Q: What is the target, and where does the binder sit?

A: The target is a DUF402 domain-containing protein from Nocardioides. The site is built largely from loops, with some helix and strand, and mixes aromatic, aliphatic and charged side chains. All structures and outcomes here are computed predictions, plausible but untested by experiment.

Q: The target sequence is: MTPDADSFRALARSSPWRWRTVHLRARSSGWADVEAYVRRPDGLATRVGDQVRVETFPYDAELRRQRPVLRPDGLVAERPLRWWLVDDPIWRDYYWVAMLDPEELSHDVAIDRLREEELDGRPVWRADLTPQPGYEARCGGGCCELLFSEVSWRSEGNSRPLPQGTVFASHYDVALDVESGIVVRSLPVGAETPWLEVDVLEVDGPPPGWAQFEA

The starting design, a 90-residue minibinder, is: SPELDALIEKQFKNLYIFLRQFIVRTESEEKKKLAKDIIKQMKKLKTVAQINKFLKSDSVKNIIRIMLEEDPSLAKRKKMQELIKFVFGN

Predicted complex (target, then binder):
Amino acid sequence: MTPDADSFRALARSSPWRWRTVHLRARSSGWADVEAYVRRPDGLATRVGDQVRVETFPYDAELRRQRPVLRPDGLVAERPLRWWLVDDPIWRDYYWVAMLDPEELSHDVAIDRLREEELDGRPVWRADLTPQPGYEARCGGGCCELLFSEVSWRSEGNSRPLPQGTVFASHYDVALDVESGIVVRSLPVGAETPWLEVDVLEVDGPPPGWAQFEA
Amino acid sequence: SPELDALIEKQFKNLYIFLRQFIVRTESEEKKKLAKDIIKQMKKLKTVAQINKFLKSDSVKNIIRIMLEEDPSLAKRKKMQELIKFVFGN
Repeated sequence: MTPDADSFRALARSSPWRWRTVHLRARSSGWADVEAYVRRPDGLATRVGDQVRVETFPYDAELRRQRPVLRPDGLVAERPLRWWLVDDPIWRDYYWVAMLDPEELSHDVAIDRLREEELDGRPVWRADLTPQPGYEARCGGGCCELLFSEVSWRSEGNSRPLPQGTVFASHYDVALDVESGIVVRSLPVGAETPWLEVDVLEVDGPPPGWAQFEA
Repeated sequence: SPELDALIEKQFKNLYIFLRQFIVRTESEEKKKLAKDIIKQMKKLKTVAQINKFLKSDSVKNIIRIMLEEDPSLAKRKKMQELIKFVFGN
């Protein structure tokens, strides 16, 4: 089955309701290589080289009980009011949160060359994404949007001069993991950064031995 | 009015975003806890009227001042300027 743009946008809205835990490895122009186990709503374990960190985060159970409006195919048509108060456990910056829950890709983004692919044995939906006027990154910093662009710079902080040497991508080559809705590729075209590559190792599986949370 | 309700909701969301970034970036455990306590309060608010009252409270004014003191460049951010105008202005 070939996905359409509405389905891609719906998948980008769906991550919070598609998994409870994920084990992944991530690489980005802005991060050290990291292996992580994320446990919704509150747990994050990361391994960077030999260093392991395990953290828990406060959450609000009532907010997390809110239900989305679903499409017939089970993908999200509309998120609950104020779901933006519900963040995944954060590592480093909001780019991490946007990777895990890429709602910003669901609106005011042109989607071209959408296709099904397989990355490391996992189904993905992959497309060329171009932010349009109205695109809003999850947070207002120039280091935190998935689709860093002239459009996003204008919408988030247009009172600042452009950083010297800024080269904006013309678009991004983006892949969403179909099972989880997580961004597994975000690759700028025409610019060197920001880039993101994620290997999803397991969805809803047990933590690896190094990722032990207190009971 | 729908226009005022939308403005209140926008500023509520902007405050949340700044607080989350502040928590990640600050090296002060005291300031981090203060910001986390503000977020905890935000998550309990249900109505636009409660949100409006909260946004104009001394607690919100105080945390905005703390964030600006730690990172003065925030004063140049359009969303921060709008939040300040709403919270401190008429």

With that as the parent sequence, what does p.Ile17Val/p.Lys79Arg do to the binder?

A: This mutant is predicted to bind better and becomes the parent sequence. Binder Val17 rests against target Cys139, as isoleucine does. Where Lys79 only grazes target Glu156, arginine forms a salt bridge with it and hydrogen-bonds to the backbone of Gly140, although binder Lys76 loses its backbone bond to target Ser159. Arginine's broad, charged tip may explain the gain, but neither change is tested alone.

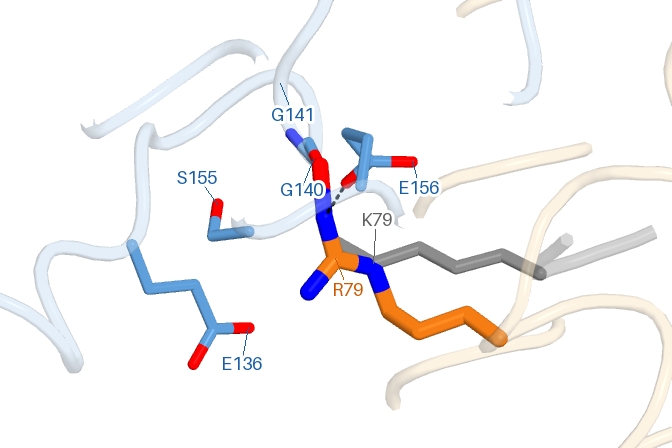
The change p.Lys79Arg, with the old side chain gray, the new one orange, and target residues including Gly140 and Glu156 blue. These views use one predicted model apiece and draw its polar contacts as dashes; only those that persist from model to model count as bonds in the text.

Q: What about p.Lys43Gln, in the binder's second helix?

A: It is predicted to be helpful and is carried forward. Lysine touches target Leu63 and hydrogen-bonds to the Leu85 backbone. Glutamine keeps these contacts, adds a bond to the target's Pro58 backbone, and nestles against Tyr59 and Asp60. Its amide can both donate and accept hydrogen bonds, which probably suits a pocket lined with exposed backbone.

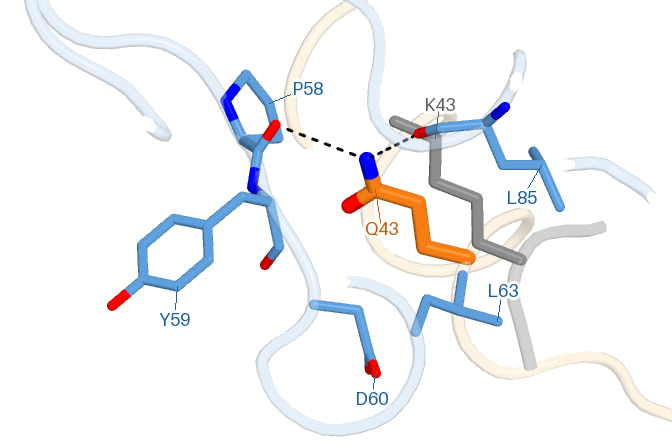
The change p.Lys43Gln among target Pro58, Tyr59, Asp60, Leu63 and Leu85.

Q: How does p.Ser59Ala/p.Ile84Met fare?

A: The pair is predicted to be harmless, with no gain, so the parent sequence stays. These positions, in the binder's fourth and sixth helices, make no lasting contact with the target before or after.

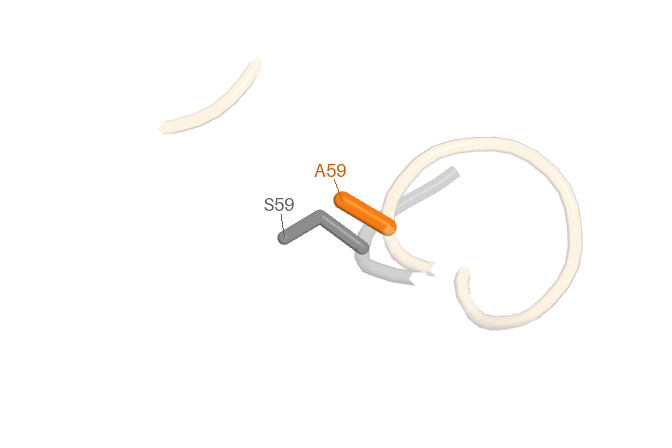
The change p.Ser59Ala, with no target residue near enough to draw.

Q: And p.Phe12Tyr/p.Arg20Glu, in the first helix?

A: Predicted binding is far worse, and the mutant is dropped. Either ring at binder position 12 lies against target Trp84 and Leu85. Binder Arg20, however, forms a salt bridge with target Asp87 and hydrogen-bonds to Tyr94 and the Asp88 backbone. Glutamate loses these and puts a negative charge beside Asp87, making repulsion the likelier cause.

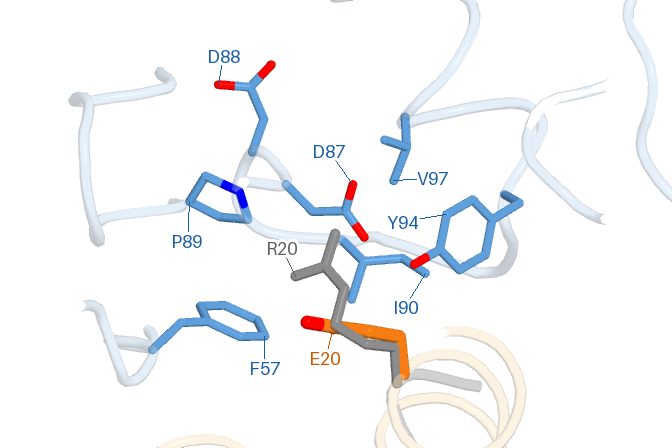
The change p.Arg20Glu beside target Asp87, Asp88, Ile90 and Tyr94.

Q: What happens with p.Val48Asp, in the third helix?

A: It is predicted to be neutral and is not kept. Valine scarcely reaches target Arg82, whereas aspartate forms a salt bridge with it. The cost of drawing the charges out of water may cancel their attraction.

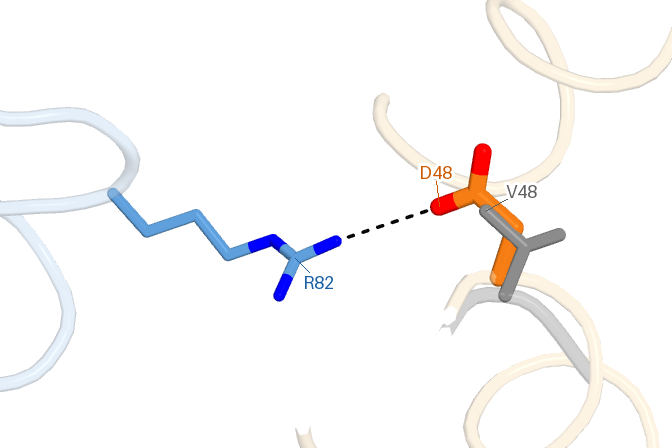
The change p.Val48Asp next to target Arg82.

Q: What of p.Tyr16Phe/p.Gln21Met, in the first helix?

A: Together they are predicted to be helpful, giving a new parent sequence. Binder Phe16 stays against target Trp84 and Leu85, giving up tyrosine's hydrogen bonds to their backbone and its contact with Asp87. Binder Met21 leans on target Tyr94, as glutamine does. Farther off, binder Lys78 gains contacts with target Ser155 and Glu156, and binder Arg79 pairs with target Glu136. Less polar side chains may suit these aromatic neighbours, though the credit cannot be divided.

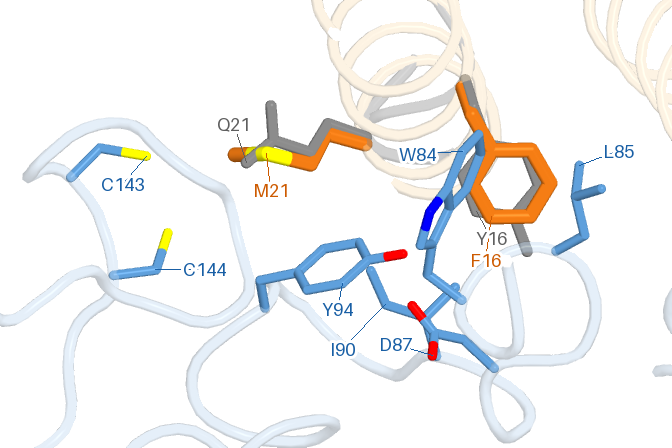
The changes p.Tyr16Phe/p.Gln21Met with target Trp84, Leu85, Asp87 and Tyr94.

Q: How does p.Phe16Met/p.Lys36Trp compare?

A: Predicted binding is about the same, so the parent sequence stands. Methionine preserves phenylalanine's packing against target Trp84 and Leu85. In the binder's second helix, Lys36 has a salt bridge to target Glu55 and a hydrogen bond to the Thr56 backbone. Tryptophan trades these for contact with target Phe57 while staying on Pro58, so nonpolar packing may offset the polar losses.

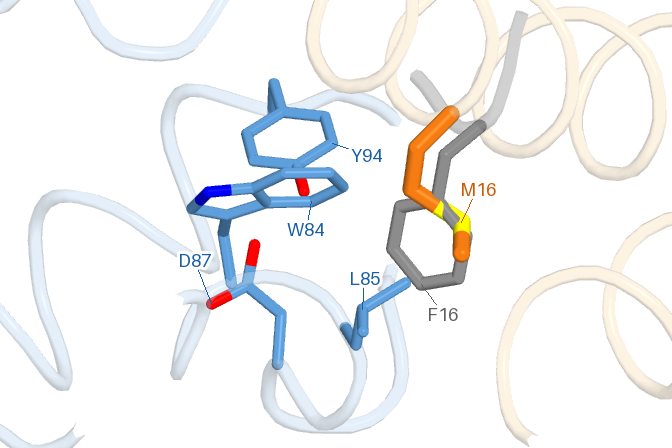
The change p.Phe16Met near target Trp84 and Leu85.

Q: What does p.Phe16Asp/p.Arg20Ala do?

A: It is predicted to be very harmful and is discarded. Binder Asp16 abandons the packing on target Trp84 and Leu85 and brings a like charge near Asp87. Binder Ala20 touches target Tyr94 but cannot supply arginine's hydrogen bonds, and binder Gln43 lets go of target Leu85. Either change could account for much of the damage.

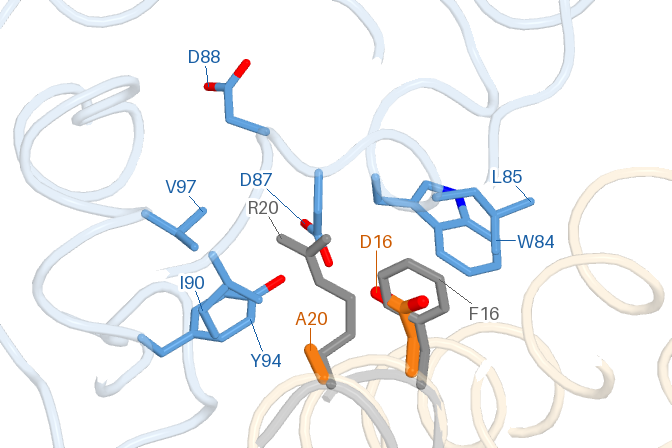
The changes p.Phe16Asp/p.Arg20Ala with target Trp84, Leu85, Asp87 and Tyr94.

Q: And p.Val17Ile/p.Gln43Phe?

A: This mutant is predicted to bind worse and is set aside. Isoleucine touches target Tyr94 and Cys139 just as valine does. Binder Phe43 fits against target Pro58, Tyr59, Asp60 and Leu63, but its ring cannot make glutamine's hydrogen bonds to the backbone. That loss is a plausible cause, though extra bulk at binder position 17 may contribute.

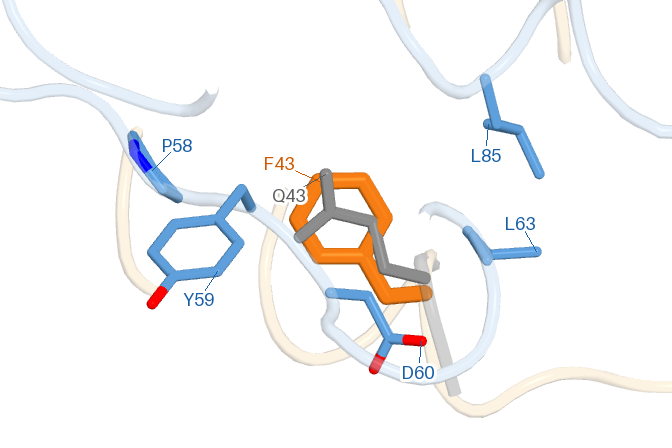
The change p.Gln43Phe among target Pro58, Tyr59, Asp60, Leu63 and Leu85.

Q: What about p.Val17Leu/p.Arg77Tyr?

A: The pair is predicted to be harmful, leaving the parent sequence in place. Leucine retains valine's contact with target Tyr94 but loses Cys139, perhaps because it branches farther from the backbone. In a binder loop, Arg77 only brushes target Cys143 and Ser159, while tyrosine settles against target Arg160. Nearby, binder Lys78 and Arg79 lose their bonds to target Ser155 and Glu136, so either region could be responsible.

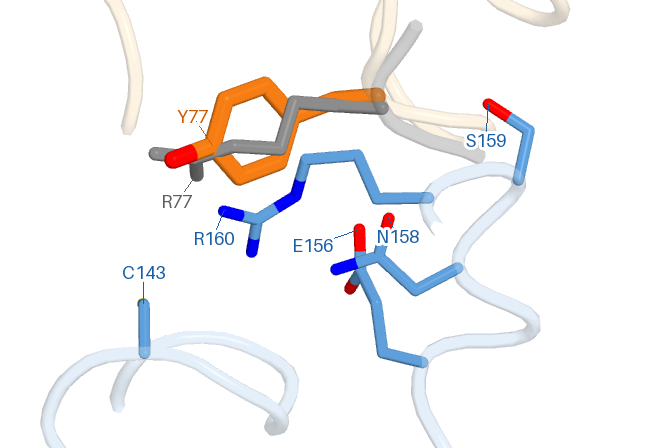
The change p.Arg77Tyr near target Cys143, Ser159 and Arg160.

Q: How does p.Val17Ile/p.Lys36Glu fare?

A: Worse binding is predicted, and neither change is kept. Isoleucine again holds valine's contacts. Binder Glu36 loses lysine's hold on target Glu55, Thr56 and Pro58, and binder Ile39 and Lys40 also leave that proline. Unlike tryptophan, glutamate offers no packing in return and may be repelled by target Glu55, although its effect is not isolated.

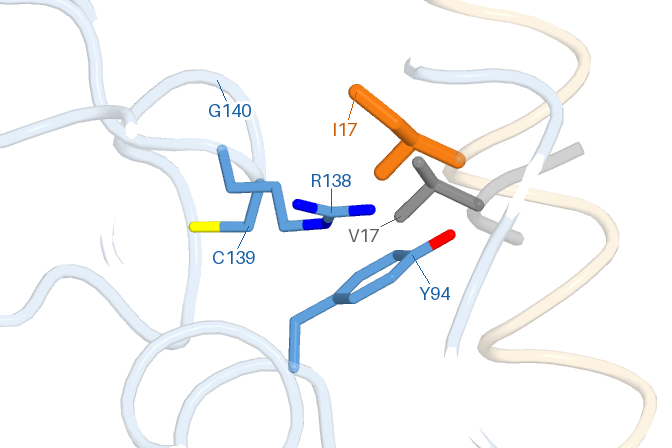
The change p.Val17Ile beside target Tyr94 and Cys139.

Q: What comes of p.Glu9Tyr/p.Arg20Tyr, in the first helix?

A: It is predicted to be harmful and is not adopted. Binder Tyr9 gives up glutamate's salt bridge with target Arg82 and merely skims Trp84. Binder Tyr20 packs broadly, reaching target Phe57 and bonding to the Asp87 and Asp88 backbone, but lacks arginine's charge and its bond to Tyr94. Added packing apparently does not repay the lost charge complementarity.

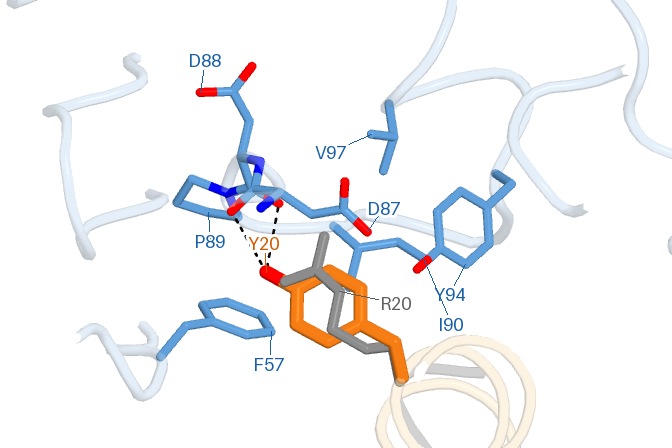
The change p.Arg20Tyr with target Phe57, Asp87, Asp88, Ile90 and Tyr94.

Q: And p.Val24Thr/p.Lys32Gln?

A: These changes are predicted to be harmless, without displacing the parent sequence. In the binder's first helix, Thr24 keeps valine's contacts with target Ile90 and Arg92 and adds a hydrogen bond to the latter's backbone. In the second helix, Lys32 pairs with target Glu55 but sits near the target's positive Arg53, while glutamine engages neither. Removing an attraction and a repulsion together may even out.

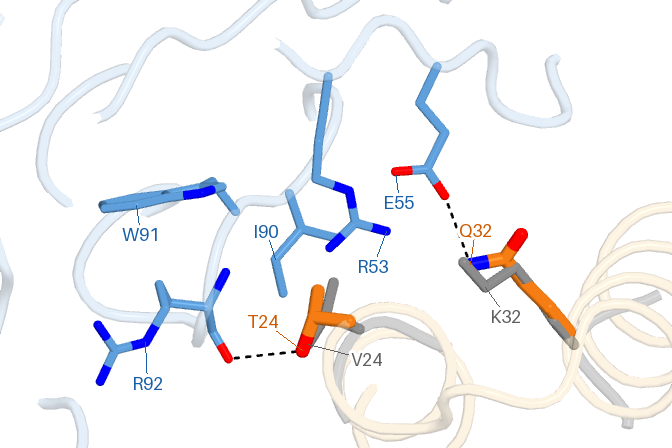
The changes p.Val24Thr/p.Lys32Gln with target Arg53, Glu55, Ile90 and Arg92.

Q: What does p.Phe16Leu/p.Gln43Asn do?

A: The mutant is predicted to bind worse and is dropped. Leucine leaves target Trp84 and makes only glancing contact with Leu85 and Tyr94. Asparagine stays against target Tyr59 and Asp60 but loses glutamine's bonds to the Pro58 and Leu85 backbone. Each replacement keeps the general chemistry in a shorter side chain, suggesting that reach matters.

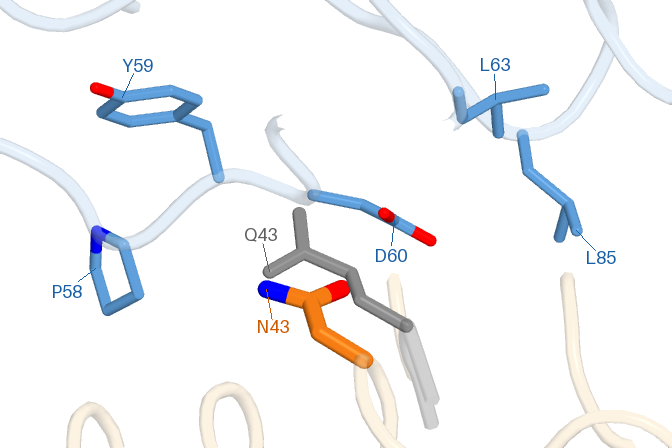
The change p.Gln43Asn among target Pro58, Tyr59, Asp60 and Leu85.

Q: How about p.Phe12Asn/p.Val17Phe?

A: This pair is predicted to be harmful and is not kept. Binder Phe12 covers target Arg82, Trp84 and Leu85, whereas asparagine touches only Trp84. Binder Phe17 keeps valine's partners, target Tyr94 and Cys139, but binder Lys78 and Arg79 lose their bonds to target Ser155 and Glu156. Lost aromatic packing, crowding by the new ring, or both could explain the result.

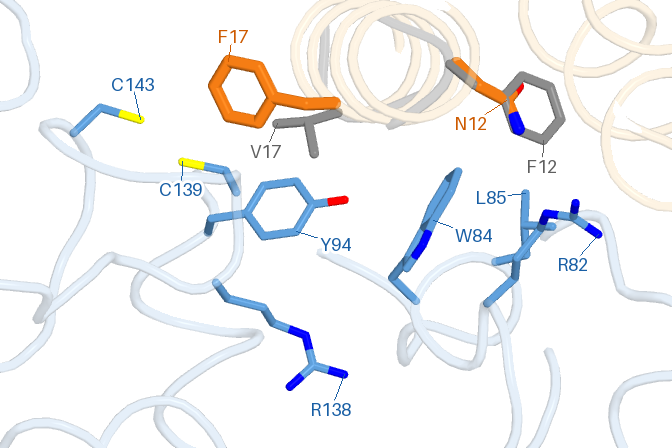
The changes p.Phe12Asn/p.Val17Phe with target Arg82, Trp84, Leu85, Tyr94 and Cys139.

Q: Which design is best overall?

A: The one carrying p.Tyr16Phe/p.Ile17Val/p.Gln21Met/p.Lys43Gln/p.Lys79Arg. It is predicted to bind far better than the start, with a confidently modelled interface.

Its sequence is: SPELDALIEKQFKNLFVFLRMFIVRTESEEKKKLAKDIIKQMQKLKTVAQINKFLKSDSVKNIIRIMLEEDPSLAKRKRMQELIKFVFGN

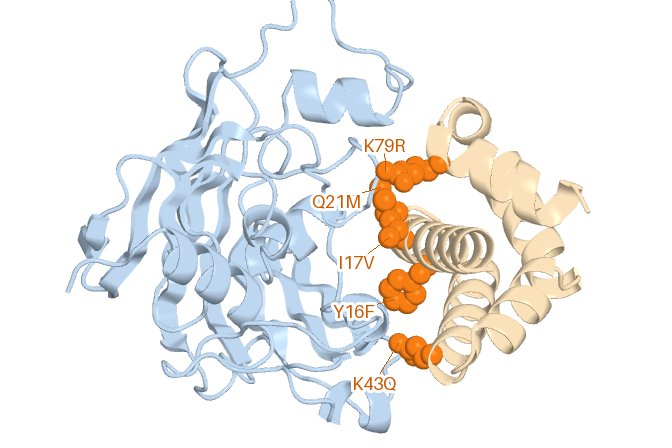
The whole final complex, with the target pale blue, the binder pale orange, and side chains that differ from the start as orange spheres.

Q: So what does this target want from a binder?

A: The predictions favor a nonpolar face on the binder's first helix. Phenylalanine at 12 and phenylalanine, or perhaps methionine, at 16 cover target Trp84 and Leu85. Binder Val17 and Met21 meet target Tyr94, with the valine also on Cys139. Around that face, they favor binder Arg20 beside target Asp87, binder Gln43 spanning the backbone of target Pro58 and Leu85, and binder Arg79 between target Glu136 and Glu156. Among these preferences, only the glutamine is supported by a change made alone.

They disfavor mutants with acidic residues at binder positions 16, 20 or 36, near the target's own acids, and those with shorter side chains at 12, 16 or 43, a ring at 43, or more bulk than valine at 17, though all these warnings come from paired changes. An extra salt bridge or hydrogen bond, as at binder positions 48 and 24, need not improve predicted binding.